A nanobody against a Tissierellia transcriptional repressor

Target sequence: MDIKKQLTQHGYKLTKPRQLIIDVLQDNHDRLLSVESLYEALDRAIDLSTVYRNLEVLDACGLIYRVQSGDKSLFKLICQTDHHHHLICLQCGSTQVIDYCPLPELGQIARQHDFEVAAHTLEVFGYCRDCRTRP

Starting nanobody: QVQLQESGGGLVQPGGSLRLSCAASGSITDRVLVGWYRQAPGKQREPVAISITGGRLHYAEPVKGRFTISRDNAQNKVYLQMNSLKPEDTAVYYCWLDDLVTETKSWGQGTQVTVSS

The two are predicted to dock like this:
């Protein structure tokens, strides 16, 4: 994925703060980051409001994946060849990556509807081992 | 460029309440981030509360549960309700706006909040 090309196609530039945020997301492309984790990974060099603004821009350009876990938003960079799906605990917010992708089946369904798949998401919400003990 | 004007600051005793208001000269839409920062004497400006798109809110840890940010897009206003005020909340409070579409940021001139025992 050409990040600069995607930004330009949506009317945005690749600014220095935006590049720094992208760099942190690229260094952590295999996991989800909170805004707080991203801000600390940037060594707080970018103002918090600027971090939030840039995440909204990247989201609007389809460059990041957002997952809501309780009252926190978690983010990762979208990679066409290395995307992940998650089990998310509704009680404690724990997140576990799963090695399952439904894209082959979704691709078949999309072809039946003369539809081209550009992106997909799959999140599974439930309760982890520690939280699922209830009467 | 959007102009911002804060009001509602003043002197208050510890435990008291104040409500800050910020009037914007232009439209506050769902594509605009708005918030409040503060700067205490001799310290760097720090975030207090941010109203994000989609109704999401962020509060700095020292103010969680005591401060509430709200926005009235129809009237182009942003508010900060400050309850249970403490001396460490003494600062100049700045209203702030960032337009996601134009990527321009605007700051108000600030309003002094003093919490004195």
């Amino acid at each position: 994925m050409d990040i600069k090309k995607q930004l330009t196609q949506h009317g945005y530039k690749l600014t220095k703060p935006r590049q720094l945020i992208i760099d942190v997301l690229q260094d952590n492309h295999d996991r989800l980051l909170s805004v707080e984790s991203l801000y600390e990974a940037l060594d707080r060099a970018i103002d918090l409001s600027t971090v939030y603004r840039n995440l909204e821009v990247l989201d609007a350009c389809g460059l990041i994946y957002r997952v809501q876990s309780g009252d926190k938003s978690l983010f990762k960079l979208i990679c066409q060849t290395d995307h992940h799906h998650h089990l998310i605990c509704l009680q404690c917010g724990s997140t576990q990556v799963i090695d399952y992708c439904p894209l082959p089946e979704l691709g078949q369904i999309a072809r039946q509807h003369d539809f081209e798949v550009a992106a997909h998401t799959l999140e599974v919400f439930g309760y982890c081992r520690d939280c699922r003990t209830r009467p | 460029q959007v102009q911002l004007q804060e009001s509602g600051g003043g002197l208050v005793q510890p435990g008291g309440s104040l409500r800050l208001s910020c009037a914007a000269s232009g439209s506050i839409t769902d594509r605009v981030l708005v918030g409040w920062y503060r700067q205490a004497p001799g310290k760097q400006r720090e975030p207090v509360a941010i109203s994000i798109t989609g109704g999401r809110l962020h509060y700095a840890e020292p103010v969680k549960g005591r401060f509430t940010i709200s926005r009235d897009n129809a009237q182009n206003k942003v508010y900060l309700q400050m309850n249970s005020l403490k001396p460490e909340d003494t600062a100049v409070y700045y209203c702030w706006l960032d337009d996601l579409v134009t990527e321009t940021k605007s700051w108000g001139q600030g309003t002094q909040v003093t919490v004195s025992s």

The target is a transcriptional repressor from a Tissierellia bacterium, possibly a single domain of it. The site is mostly helical, comprising Arg18, Leu48, Ser49, Thr50, Tyr52, Arg53, Glu56 and Val57, with Arg66 and Ser73 in strands and Tyr12 and Asp47 in loops. Both chains are numbered sequentially, without an antibody numbering scheme. Every structure and binding effect here is computed, not measured. Each step mutates the incumbent, the best design so far, and is compared with it.

1. Problem: After Arg56→Trp in CDR2, does the binder bind the target more or less avidly? Solution: Less avidly, the prediction says. The binder's Arg56 forms a salt bridge with the target's Glu56, though it also lies near the like-charged target Arg66. Tryptophan is bulky and neutral, and the variant finds no reliable pose. The salt bridge may be worth more than relief from the repulsion.

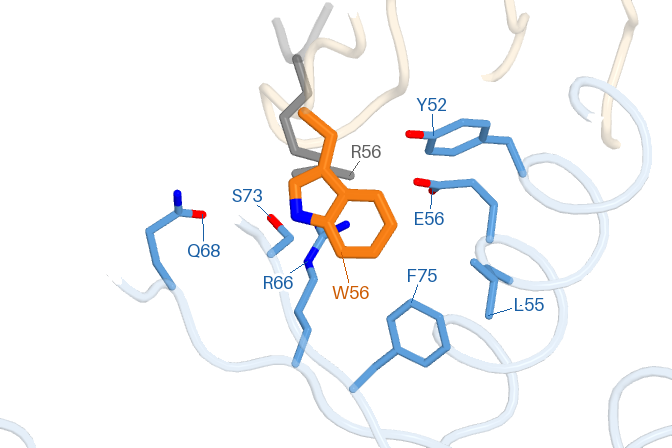
Arg56→Trp near target Glu56 and Arg66, with the old side chain gray, the new one orange and target residues blue. Dashes in these pictures mark polar contacts in a single prediction; the text counts only contacts that most of the models share.

2. Problem: Should His58→Trp in CDR2 go into affinity maturation? Solution: No; it is predicted to undermine binding. His58 rests against target Leu48 and Tyr52 and hydrogen-bonds to the latter. With tryptophan, the binder's placement becomes uncertain. The larger ring probably cannot reproduce that combination of close fit and polar contact.

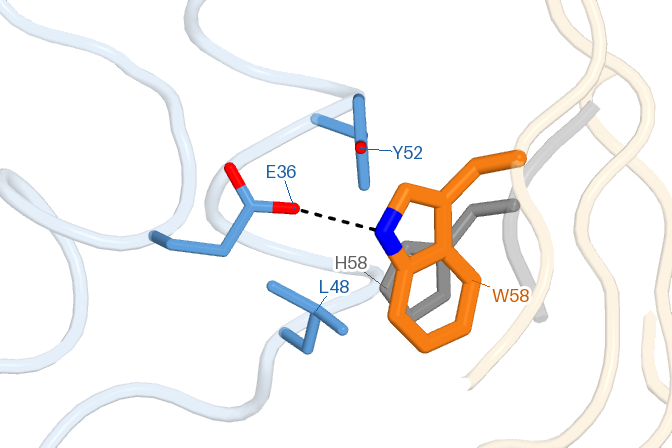
His58→Trp with target Glu36, Leu48 and Tyr52.

3. Problem: Might Glu103→Asp in CDR3 make this a weaker binder? Solution: Yes, weaker as modelled. Glu103 lies against target Tyr12 and forms salt bridges with target Arg18 and Arg53. Aspartate keeps the charge but is a methylene shorter, and no dependable complex emerges. Reaching both arginines seems to require the longer side chain.

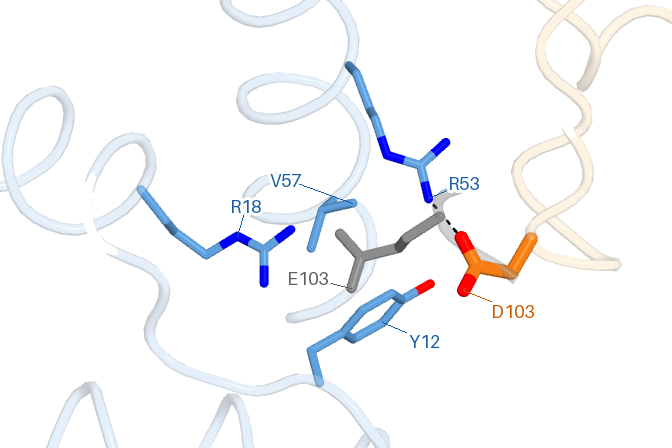
Glu103→Asp among target Tyr12, Arg18, Arg53 and Val57.

4. Problem: Would Arg56→Leu tighten or loosen the grip on the target? Solution: Loosen it, by computation. Leucine is smaller than tryptophan but equally unable to form a salt bridge with target Glu56, and the docking is again unresolved. This suggests that bulk alone does not explain step 1.

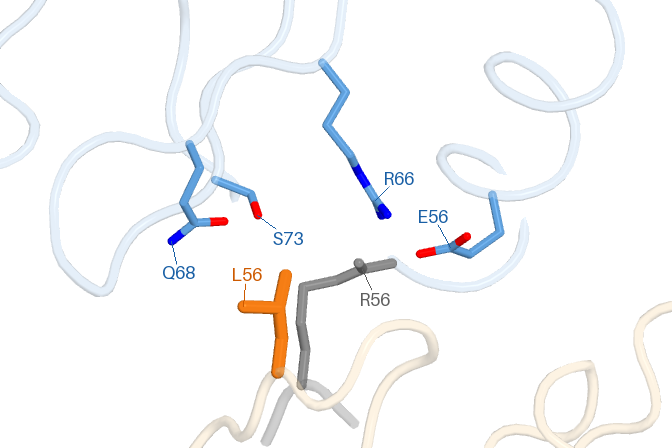
Arg56→Leu with target Glu56, Arg66, Gln68 and Ser73.

5. Problem: Asp99→Ser in CDR3: keep or toss? Solution: Keep; predicted binding improves. Asp99 has no lasting contact with the target, and Ser99 only grazes target Arg53. Next door, however, the backbone of binder Leu100 gains a hydrogen bond to target Tyr12. The benefit may be indirect, with a small neutral residue letting the loop settle differently. Ser99 joins the incumbent.

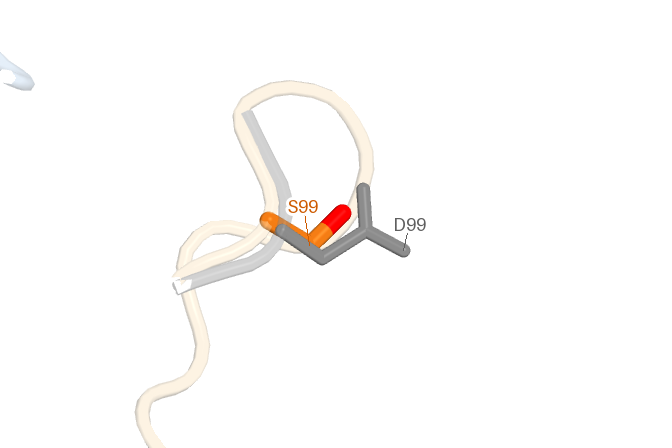
Asp99→Ser, with no target residue near enough to draw.

6. Problem: Does the Leu33→Ile variant in CDR1 bind more tightly than the incumbent? Solution: No, it is expected to bind far less tightly. Leu33 nestles against target Tyr52 and Arg53. Isoleucine is just as large and similarly hydrophobic, yet it leaves the binder without a credible pose. It branches closer to the backbone, so shape is the likely difficulty.

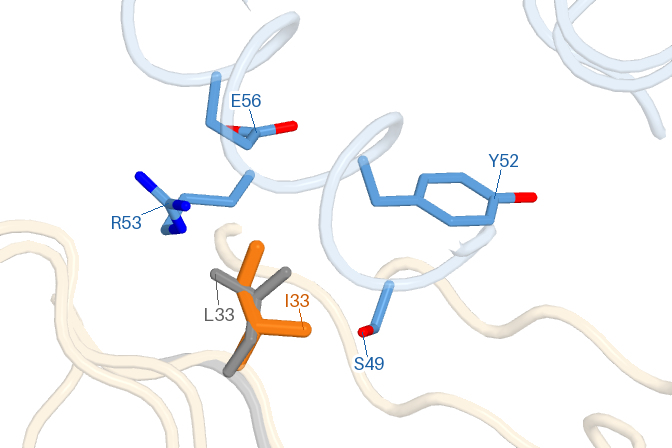
Leu33→Ile beside target Ser49, Tyr52, Arg53 and Glu56.

7. Problem: After Arg56→Asn, is binding more or less avid? Solution: Less avid, according to the model. In the incumbent, the binder's Arg56 pairs with target Glu56 and also leans on target Arg66 despite their shared charge. Asparagine is polar but short and neutral, and the complex is poorly defined. Aromatic, aliphatic and polar replacements all lose ground, which points to arginine's charge and reach.

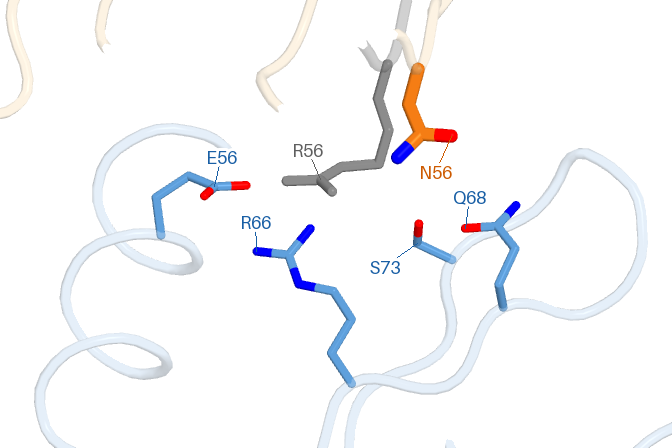
Arg56→Asn with target Glu56, Arg66, Gln68 and Ser73.

8. Problem: Does Lys105→Glu in CDR3 belong in affinity maturation? Solution: No; predicted binding falls sharply. Lys105 forms a salt bridge with target Asp47 and a hydrogen bond with target Ser49. The glutamate variant cannot be placed with confidence. Reversing the charge presumably turns attraction to Asp47 into repulsion.

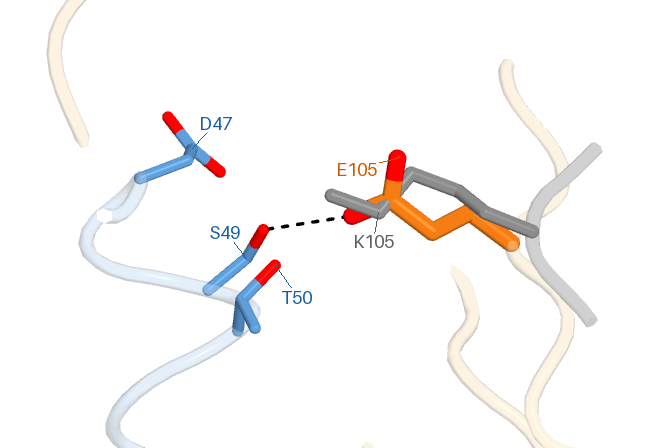
Lys105→Glu facing target Asp47, Ser49 and Thr50.

9. Problem: Could Leu100→Met in CDR3 weaken the binder? Solution: Not weaker; stronger, in the prediction. Leu100 lies against target Arg53 and Glu56, whereas Met100 lies against Glu56 and Val57. The backbone hydrogen bond to target Tyr12 survives, and binder Lys105 picks up a hydrogen bond to target Thr50. Flexible, unbranched methionine may fit the hydrophobic Val57 surface better. Met100 is carried forward alongside Ser99.

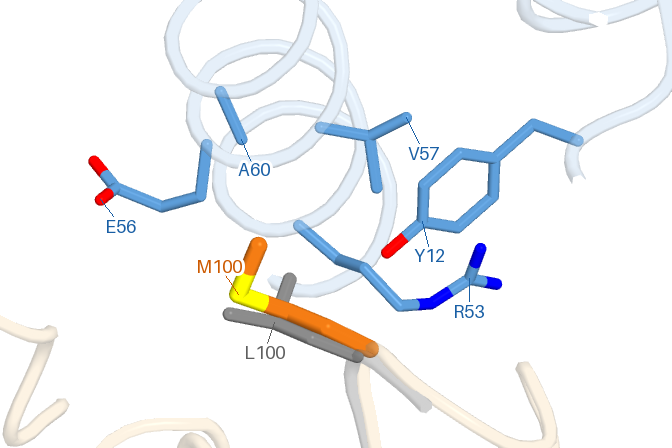
Leu100→Met with target Tyr12, Arg53, Glu56, Val57 and Ala60.

10. Problem: Would His58→Tyr tighten or loosen the grip? Solution: Loosen it, as computed. Tyrosine keeps the packing against target Leu48 and Tyr52 but loses histidine's hydrogen bond to Tyr52. Binder Thr53 also stops packing against target Glu56. Taken with step 2, this suggests that the position needs histidine's compact ring and its hydrogen bond, which a larger aromatic does not replace.

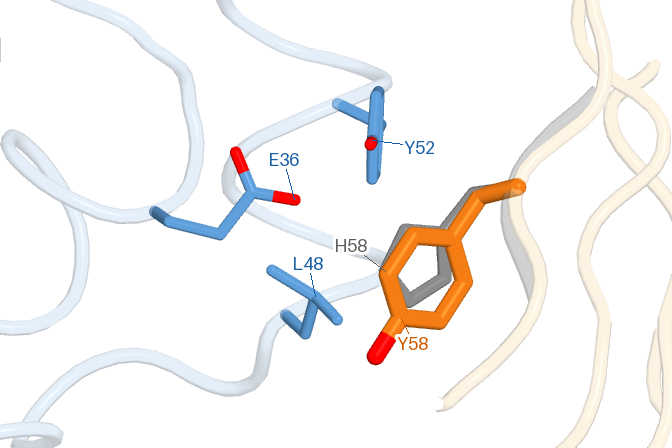
His58→Tyr with target Glu36, Leu48 and Tyr52.

11. Problem: Gly54→Glu in CDR2: keep or toss? Solution: Either; predicted binding is about the same. Neither residue holds a contact with the target. The neighbouring binder Thr53 loses both its hydrogen bond and its packing with target Glu56, and the contacts do not explain why this costs so little. The incumbent retains Gly54.

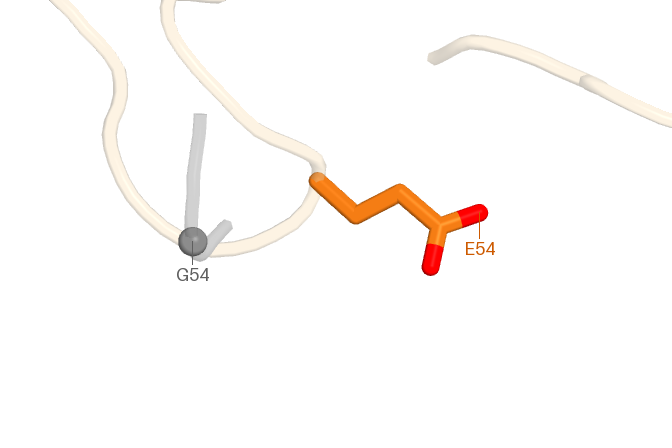
Gly54→Glu, with the old binder laid onto the new pose and no target residue near enough to draw.

12. Problem: Does the Trp96→Phe variant in CDR3 bind more tightly than the incumbent? Solution: Yes, it is predicted to. Both rings sit against target Ser49, so the contacts do not account for the gain. The smaller ring may simply be easier to accommodate there. Phe96 enters the incumbent with Ser99 and Met100.

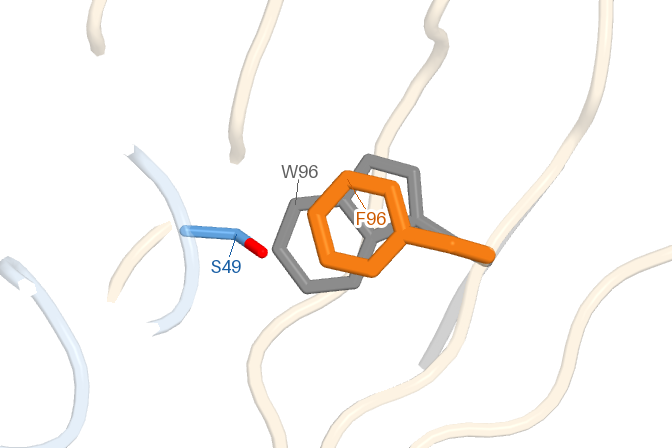
Trp96→Phe beside target Ser49.

13. Problem: After Asp98→Tyr in CDR3, does the binder hold the target more or less avidly? Solution: Much less avidly, in the model. Asp98 presses against target Arg53 and forms a salt bridge with it. With tyrosine, no trustworthy arrangement of the two proteins is found. An aromatic ring can stack on arginine, but here the lost charge, the added bulk or both seem to outweigh that possibility.

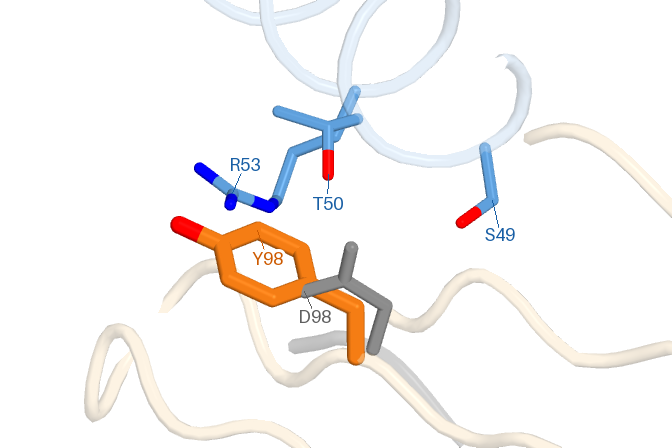
Asp98→Tyr, with the variant laid onto the earlier design's pose, near target Ser49, Thr50 and Arg53.

14. Problem: Should Leu33→Ala go into affinity maturation? Solution: No; it is expected to undermine binding severely. Alanine lacks most of the side chain that meets target Tyr52 and Arg53, and the pose becomes doubtful. Since isoleucine also fares badly, this spot appears to need both leucine's volume and its shape.

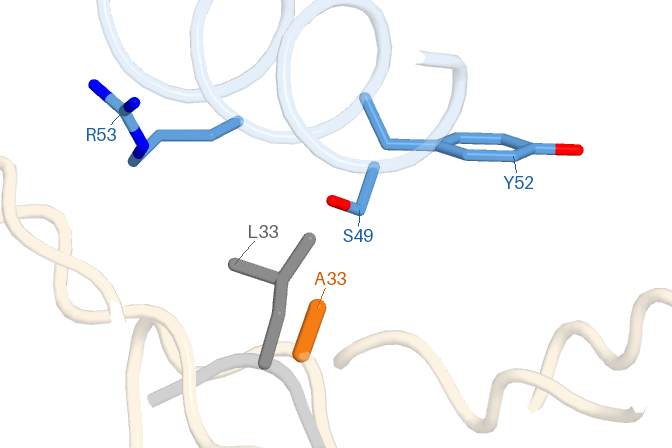
Leu33→Ala beside target Ser49, Tyr52 and Arg53.

15. Problem: Might Val32→Thr in CDR1 make this a weaker binder? Solution: Not weaker, just about equivalent in the prediction. Neither valine nor the similarly shaped threonine engages the target steadily, which may be why the exchange is tolerated. Binder Glu103 gains packing against target Arg53, without evident benefit. The incumbent retains Val32.

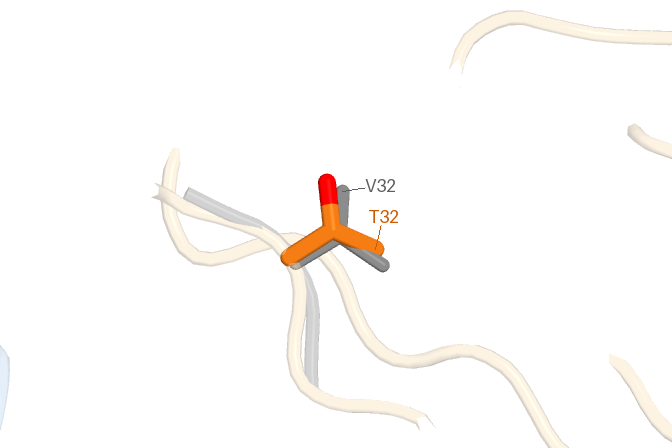
Val32→Thr, with no target residue near enough to draw.

The best design overall carries Trp96→Phe, Asp99→Ser and Leu100→Met, all in CDR3. It is predicted to bind far better than the starting nanobody, although its modelled interface is only moderately certain.

Final nanobody: QVQLQESGGGLVQPGGSLRLSCAASGSITDRVLVGWYRQAPGKQREPVAISITGGRLHYAEPVKGRFTISRDNAQNKVYLQMNSLKPEDTAVYYCFLDSMVTETKSWGQGTQVTVSS

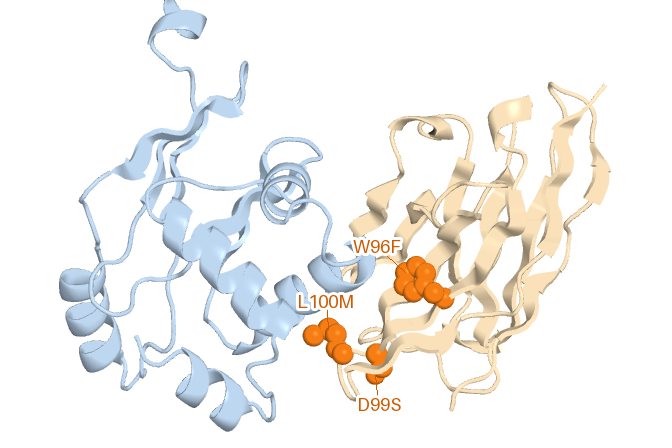
The whole final complex, with the target pale blue, the binder pale orange and the side chains that differ from the start as orange spheres.

What does this target want from a binder? The predictions favor complementary charges with the right reach: binder Arg56 for target Glu56, Asp98 for target Arg53, Glu103 for target Arg18 and Arg53, and Lys105 for target Asp47. Around target Tyr52 they favor a close fit, from leucine at binder position 33 and a hydrogen-bonding histidine at 58. In CDR3 they prefer phenylalanine at 96, serine at 99 and methionine at 100.

Other binder residues contribute in the final model but are untested by mutation. Framework Tyr37 hydrogen-bonds to target Asp47 and Ser49, while Pro47, Ile50 and Ile52 cover the patch formed by target Leu48 and Tyr52. Binder Arg31 and Thr53 hydrogen-bond to target Tyr12 and Glu56, respectively.

The predictions argue against neutralizing, reversing or shortening the charged partners, enlarging His58, or reshaping Leu33. Positions 32 and 54 tolerate the mutations tried but gain nothing from them.